Biochemist: The target is ABC-three component system middle component 7 from Eubacteriales Family XII. Incertae Sedis, possibly just one domain of it: MIFPNKVTSYEQSVLSKLPVIIKEIHKGELSIFTLYELTKSHFEEINEFVFALDVLFLLDVIDGIEGDYIHVEADK

The starting binder is a nanobody, numbered sequentially rather than by an antibody scheme: QVQLVESGGGLVQAGGSLRLSCAASERISNFNVMGWFRQAPGKEREFVAAIILIIDKTDYADSVKGRFTISRDNNKNTISLQMNSLKPEDTAVYYCAAGQGILLRRFREFYDHWGQGTQVTVSS

Computed backbone of the complex, before any changes:
């Protein structure tokens, strides 16, 4: 079985958009839907946004979700 | 084209059990998350349970925690939902779903693929 190179232009594009989300998260507590509305012009499709949030979650920038609201560990 | 087909629904008395299955037309490892949602008449489709496939971690809605168990079988390309101690309020159409959103796994809006649903009716 042959595995292609894992880094794609799609993944590089999404990684370059993480600061857009981080900036909004740092302004205050946001619902998932509000965050999407504020940032959606920077993403070509909703799955780019979904992937970006998962990357931020894996990096511990986003701690989790309670109800509809994103939780961020303030000092971590 | 990904297809998800639920089975195992039916009529059961309160306190009873049912096991739902969801067969996928491709390897379930192609998804980050699979889960179950349900929709009662006049209500919105709500989260029931999910499994994060890569780490085998499960998540449950509070209303079903301790009574329902989600599991997977990679060899059969299926996930299952064991439903115990069923209540009349569990009556709904149950939908299998698959997608990529780990953080957003509780939100129906972020799943890419859905089954047609299977009816579960719990009589009092």
């Amino acid at each position: 079985m042959i595995f292609p190179n894992k880094v794609t232009s799609y993944e590089q594009s999404v990684l370059s958009k993480l600061p857009v989300i981080i900036k909004e998260i740092h302004k205050g507590e946001l619902s998932i839907f509000t965050l999407y509305e504020l940032t959606k012009s920077h993403f070509e499709e909703i799955n780019e946004f979904v992937f970006a949030l998962d990357v931020l979650f894996l990096l511990d920038v986003i701690d989790g979700i309670e109800g509809d609201y994103i939780h961020v560990e303030a000092d971590k | 084209q990904v297809q998800l087909v639920e089975s195992g629904g039916g009529l059961v008395q309160a306190g009873g059990s049912l096991r739902l299955s969801c067969a996928a037309s491709e390897r379930i490892s192609n998804f980050n998350v699979m889960g179950w949602f349900r929709q009662a008449p006049g209500k919105e489709r709500e989260f029931v349970a999910a499994i994060i496939l890569i780490i085998d971690k499960t998540d449950y809605a509070d209303s079903v925690k301790g009574r329902f168990t989600i599991s997977r079988d990679n060899n059969k390309n299926t996930i299952s939902l064991q439903m115990n101690s069923l209540k009349p309020e569990d009556t709904a159409v149950y939908y299998c779903a698959a997608g990529q959103g780990i953080l957003l796994r509780r939100f129906r809006e972020f799943y890419d693929h859905w089954g047609q649903g299977t009816q579960v009716t719990v009589s009092s």

How does it sit?

Structural biologist: All structures and outcomes here are predictions, so experiments might disagree. The nanobody meets the target through CDR3. The backbones of its Ile102 and Leu103 hydrogen-bond to target Asp54, while Leu103 nestles against target Leu53, Phe57, Ile62, Gly64 and Ile65. Binder Leu104, Phe107 and Phe110 gather around target Ile32, and binder Asp112 hydrogen-bonds to target Asn47. Each round is compared with the template, the best design so far.

Biochemist: How does L103A affect the favourability of binding?

Structural biologist: It is predicted to go down. Alanine keeps the backbone bond to target Asp54, but of leucine's packing partners only Leu53 remains. The binder shifts and loses contacts with target Phe33. A methyl group probably covers too little of this hydrophobic patch in the starting loop.

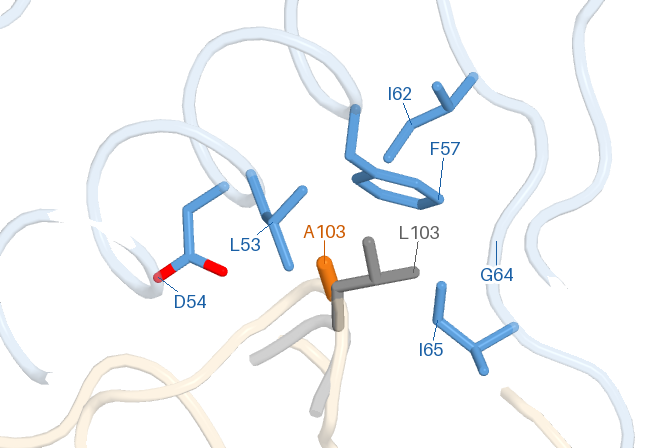
L103A, with the old side chain gray, the new one orange, and target residues including Leu53, Phe57 and Ile65 blue. Only one of the repeated predictions is pictured each time, with dashes for its possible hydrogen bonds; the text counts only contacts that most of the models share.

Biochemist: With I102P instead, would the complex be more or less stable?

Structural biologist: Less stable, in the model. Proline rests against target Asp54, Phe57 and Leu58, but it has no amide hydrogen, and the backbone bond to Asp54 disappears. The binder also moves, pulling its Leu104 and Phe107 off target Ile32. Those losses may outweigh the new packing.

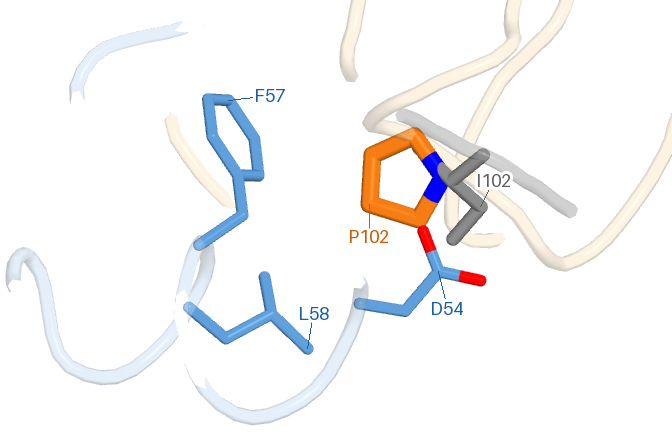
I102P beside target Asp54, Phe57 and Leu58.

Biochemist: Is binding enhanced by Q100A, L103I and D112E together?

Structural biologist: No, predicted binding is diminished, and no reliable arrangement emerges. Binder Gln100 only grazed the target, whereas Leu103 packed broadly and Asp112 bonded to target Asn47. Branching the former differently or lengthening the latter could spoil the fit, but the effects can't be separated.

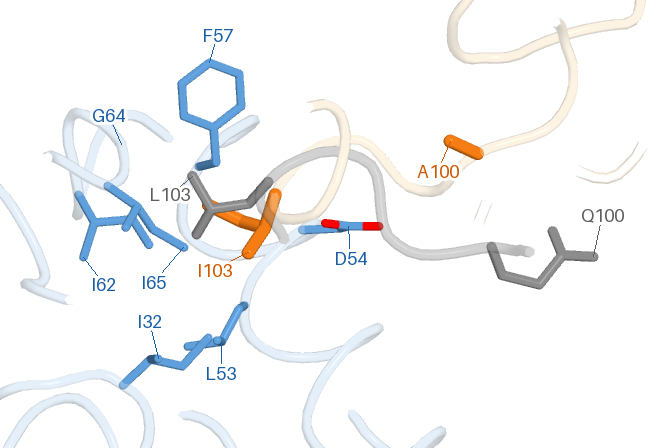
L103I and Q100A, with target residues including Leu53, Asp54, Phe57 and Ile65.

Biochemist: Tell me whether Q100F affects binding.

Structural biologist: It doesn't appear to in the prediction, so the template stays. Like glutamine, the ring only skims target Asp54. As the binder shifts, its Ile102 reaches target Leu58 while its Phe107 leaves target Ile32 and Phe33, perhaps an even trade.

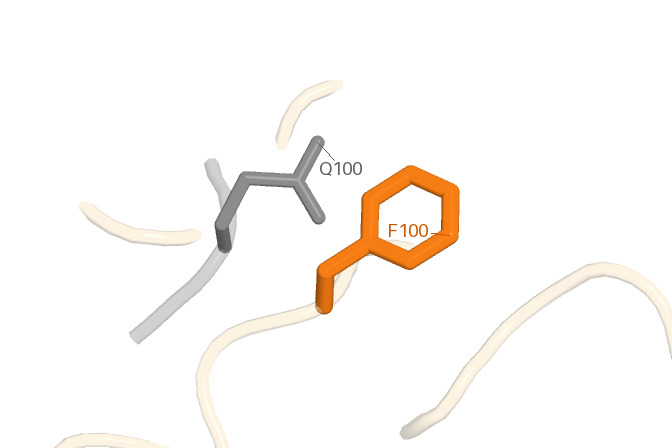
Q100F, with no target residue near enough to be drawn.

Biochemist: How would I102T change the interaction?

Structural biologist: It would weaken it greatly, by the model, leaving no trustworthy placement. Isoleucine's contact was a backbone bond to target Asp54, which threonine could also make, so the contacts don't explain this. A smaller, polar group may be less suited to lying near target Phe57 and Leu58.

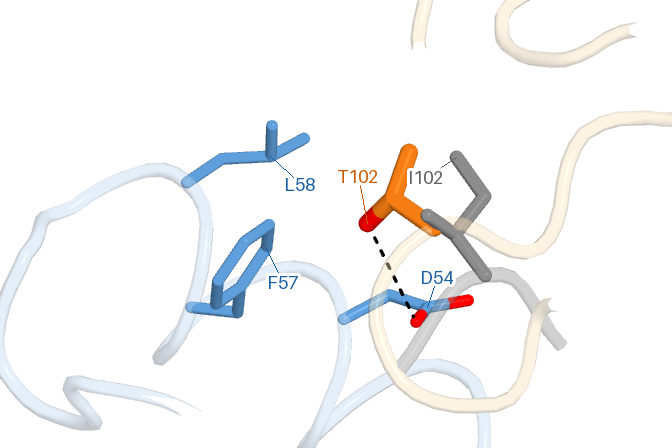
I102T near target Asp54, Phe57 and Leu58.

Biochemist: What do I102P, L103A and L104F together do to the favourability of binding?

Structural biologist: It is predicted to go up, and this becomes the template. The binder resettles with Pro102 against target Asp54 and Phe57. Ala103 keeps its bond to Asp54 and adds a backbone-to-backbone hydrogen bond with target Ile65. Phe104 lies on target Val50, Leu53 and Ile65, where leucine touched Ile32 and Leu53. In CDR2, Ile52 and Ile55 reach target Phe57, and Lys57 forms a salt bridge with target Asp63.

The proline and alanine each fared worse alone. Perhaps the larger ring supplies hydrophobic cover while alanine lets the backbone approach, but without L104F on its own, the credit belongs to the combination.

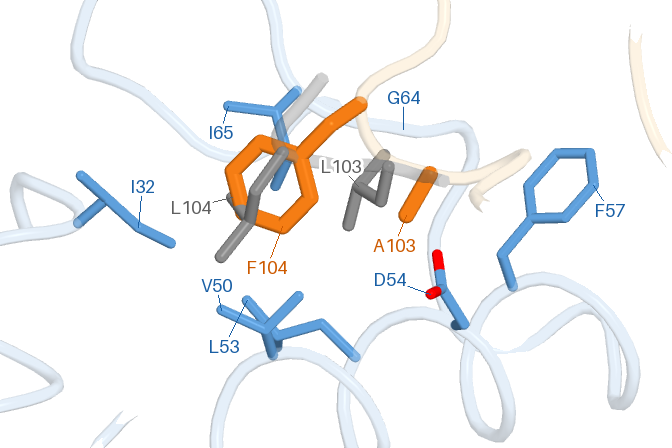
L103A and L104F, with target residues including Val50, Leu53, Asp54 and Ile65.

Biochemist: If I52S went into that template, would the complex be more or less stable?

Structural biologist: Less stable, the model suggests. Serine still touches target Phe57, and binder Lys57 now does too, but a small hydroxyl side chain is probably a poorer partner for an aromatic ring than isoleucine.

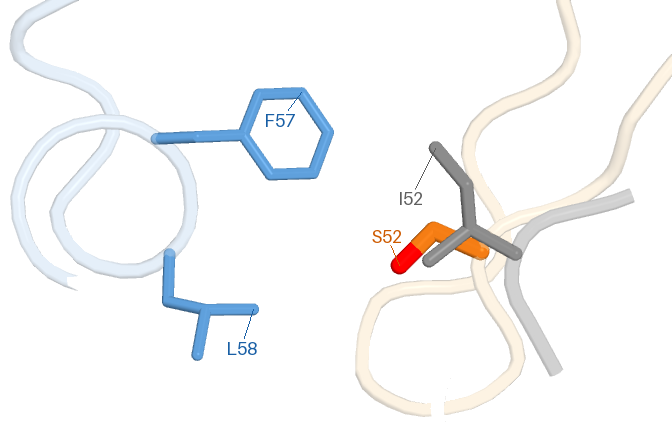
I52S beside target Phe57 and Leu58.

Biochemist: Does combining P102N, A103R and F104M enhance binding?

Structural biologist: No, computed binding is greatly diminished, with no convincing complex. The rigid proline, the small alanine near target Ile65 and the ring on target Val50 and Leu53 all give way to more flexible side chains, one of them charged. Any could be responsible.

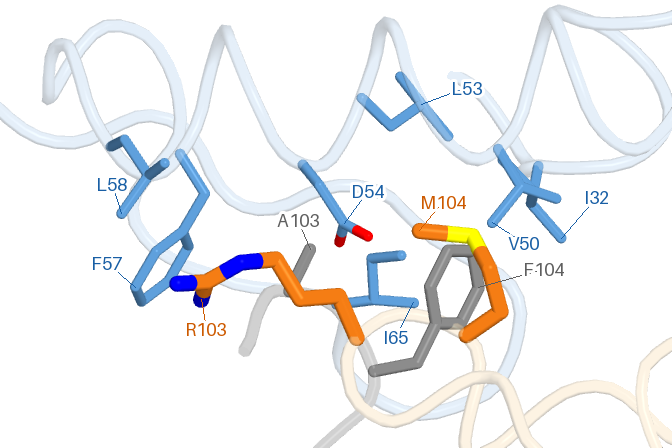
A103R and F104M, with target residues including Val50, Leu53, Phe57 and Ile65.

Biochemist: Tell me whether P102R affects binding.

Structural biologist: It seems to: predicted binding weakens sharply. Arginine keeps proline's partners, reaches target Leu58, and adds a salt bridge and a backbone bond to target Asp54. Yet binder Ala103 loses its packing against target Leu53 and Asp54. Proline may hold this loop in a shape worth more than an added charge pair.

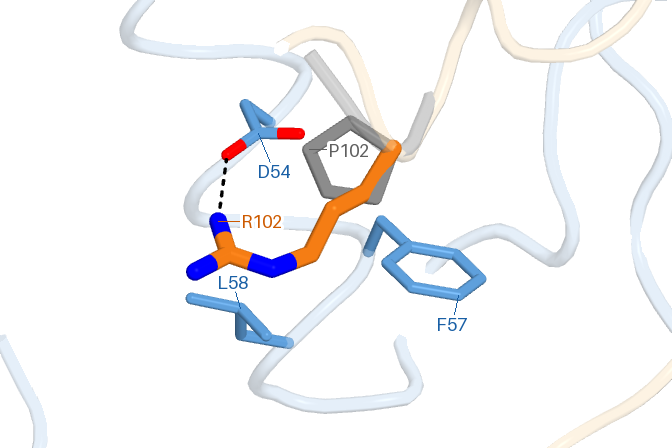
P102R with target Asp54, Phe57 and Leu58.

Biochemist: How would I52V change the interaction?

Structural biologist: It likely wouldn't, according to the model, and isoleucine stays. Valine still meets target Phe57, joined by binder Lys57. Taken with the serine result, this suggests that a branched, nonpolar side chain matters here more than its exact length.

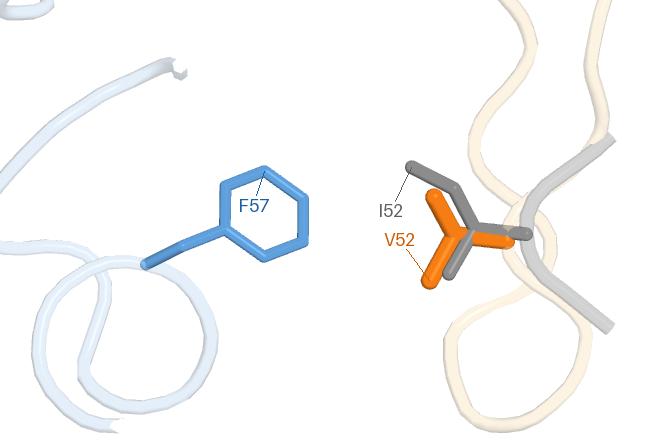
I52V next to target Phe57.

Biochemist: How is the favourability of binding affected by I52W, K57R and F104W?

Structural biologist: It falls steeply in the prediction, and the binder finds no dependable position. Tryptophans may be too bulky where isoleucine met target Phe57 and phenylalanine met target Val50, Leu53 and Ile65. Arginine keeps the charge that paired with target Asp63 and Glu73 but changes its geometry. No single culprit can be named.

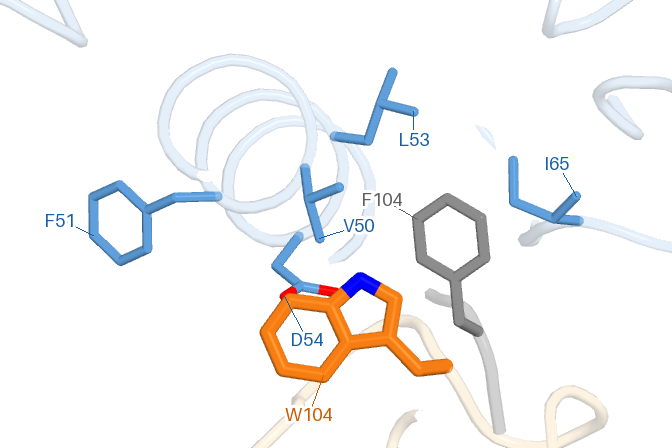
F104W, overlaid on the template's pose, with target residues including Val50, Leu53 and Ile65.

Biochemist: Would R105F make the complex more or less stable?

Structural biologist: Far less stable, as modelled, with no credible docking. Binder Arg105 hydrogen-bonds to the backbone of target Asp63. A phenyl ring can't donate that bond, and it removes a positive charge near an acidic stretch, which may explain the drop.

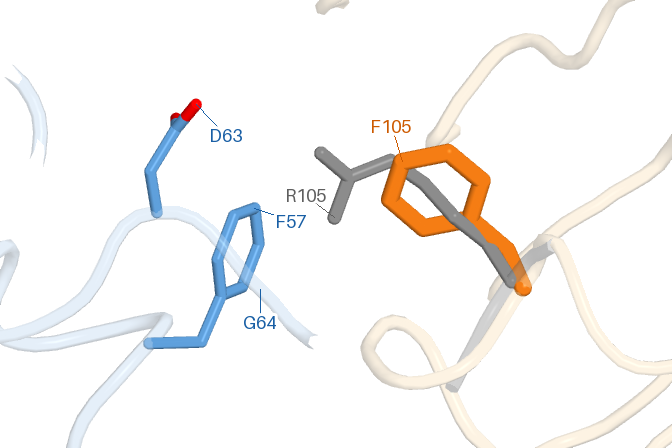
R105F, overlaid on the template's pose, with target Phe57, Asp63 and Gly64.

Biochemist: Is binding enhanced by G101H?

Structural biologist: Yes, greatly enhanced in the prediction, and this is the new template. Glycine hardly reached target Asp54, whereas histidine hydrogen-bonds to it and lies against target Val50. Its ring, both flat and polar, seems to suit a spot where an acid adjoins a hydrophobic residue. Binder Ala103 trades target Leu53 for Phe57. Binder Lys57 loses its salt bridge to target Asp63, but binder Asp62 is no longer close to the like charge of target Glu66.

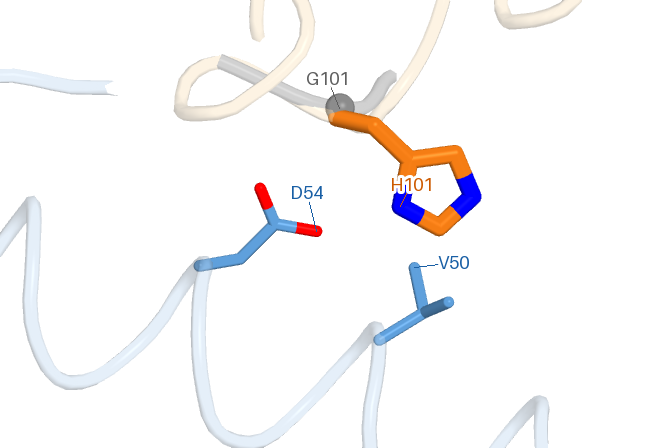
G101H with target Val50 and Asp54.

Biochemist: Tell me whether K57N affects binding.

Structural biologist: It seems to: modelled binding weakens. Asparagine makes no lasting contact, and binder Phe107 slips off target Glu66. Yet binder Lys57 now sits near target Lys76, a like charge, so its own contacts don't explain why replacing it hurts.

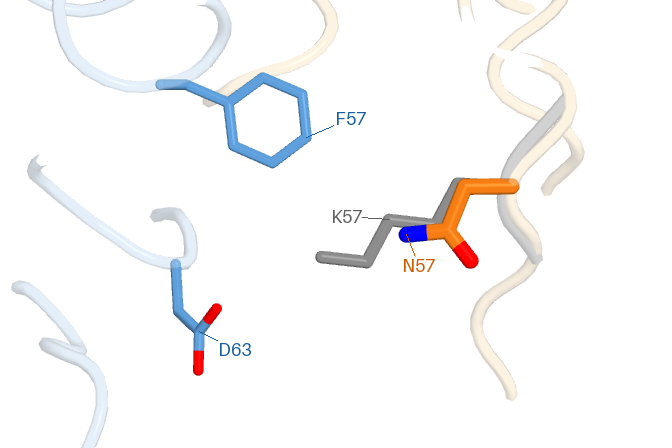
K57N with target Phe57 and Asp63.

Biochemist: How would R105Q change the interaction?

Structural biologist: It is expected to weaken it. Glutamine just brushes target Phe57 and misses arginine's bond to the backbone of target Asp63. Despite some new packing elsewhere, the bond between binder Ala103 and target Ile65 goes too, and binder Arg106 leaves target Glu66. Given the phenylalanine result as well, arginine's reach and charge may secure this part of the loop.

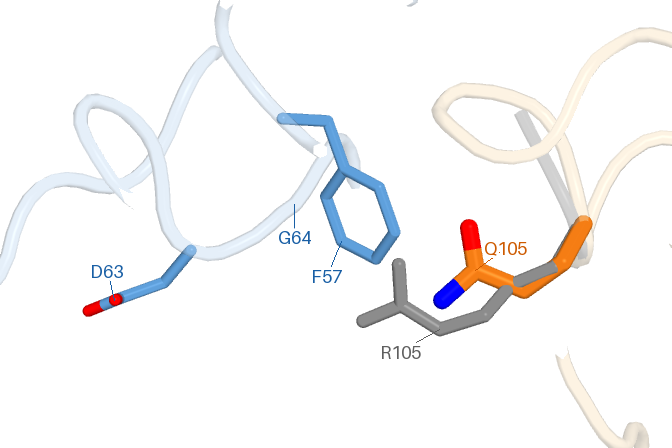
R105Q with target Phe57, Asp63 and Gly64.

Biochemist: What does K57E do to the favourability of binding?

Structural biologist: The model has it going down. Glutamate removes the like-charge pairing with target Lys76 but only grazes target Phe57. Since both neutral and negative replacements fare worse, lysine may offer a general attraction to this acidic target.

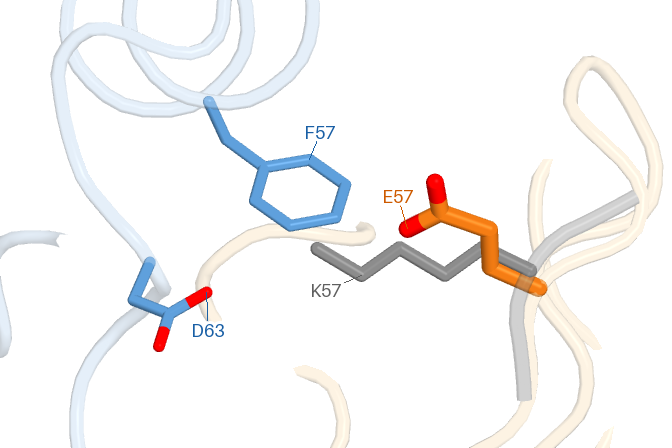
K57E with target Phe57 and Asp63.

Biochemist: With F107K, would the complex be more or less stable?

Structural biologist: More stable, by prediction, so it is carried forward. Phenylalanine lay against target Ile65, Glu66 and Gly67, while lysine hydrogen-bonds to the backbone of Gly67. A flexible, positive side chain plausibly suits a loop flanked by target Glu66 and Asp68. Binder Ile55 also gains contact with target Leu58, and binder Phe104 with target Asp54.

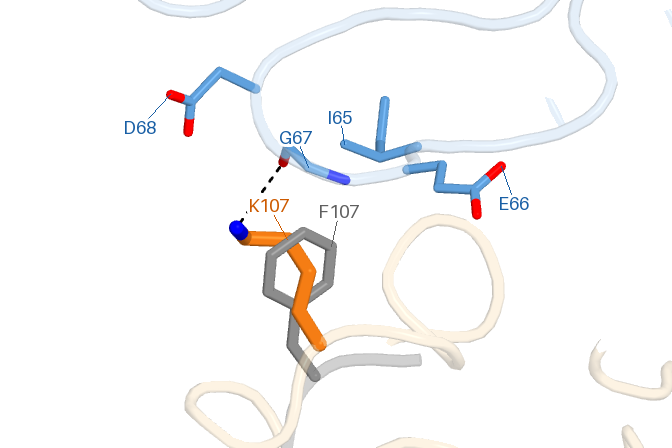
F107K with target Ile65, Glu66, Gly67 and Asp68.

Biochemist: Which design is best overall?

Structural biologist: That one, carrying G101H, I102P, L103A, L104F and F107K. It is predicted to bind far better than the start, with a confidently modelled interface. Its sequence is: QVQLVESGGGLVQAGGSLRLSCAASERISNFNVMGWFRQAPGKEREFVAAIILIIDKTDYADSVKGRFTISRDNNKNTISLQMNSLKPEDTAVYYCAAGQHPAFRRKREFYDHWGQGTQVTVSS

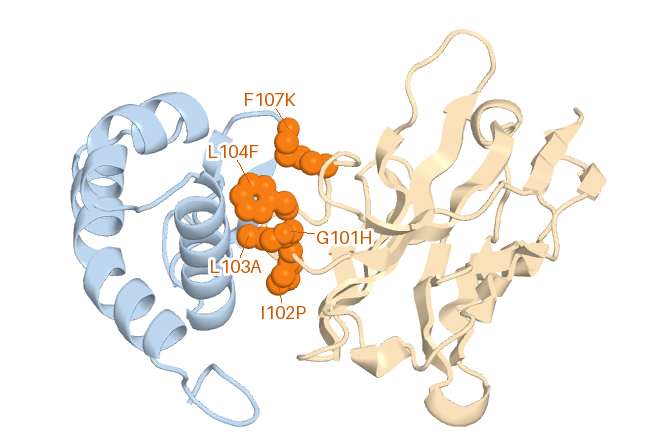
The whole final complex, with the target pale blue, the binder pale orange and side chains that differ from the start as orange spheres.

Biochemist: So what does this target want from a binder?

Structural biologist: The predictions favor hydrophobic cover for the helix bearing target Val50, Leu53, Phe57 and Leu58, with hydrogen bonds to its Asp54. Binder CDR3 provides most of this through a polar ring at 101, then proline, alanine and phenylalanine at 102 to 104, which are favored as a set. In CDR2, isoleucine or valine at 52 suits target Phe57, and Ile54 and Ile55 extend the cover to target Leu58.

Along the target's acidic strand and loop, the predictions favor backbone hydrogen bonds and positive side chains. Binder Ala103 bonds to target Ile65, Arg105 to Asp63 and Lys107 to Gly67, while binder Arg106 forms a salt bridge with target Glu66.

They disfavor serine at binder position 52, threonine or arginine at 102, and neutral or acidic replacements for binder Lys57 or neutral ones for Arg105. Tryptophans at 52 and 104 are suspect, though seen only in combination. Even an added salt bridge can come with weaker predicted binding when neighboring packing is lost.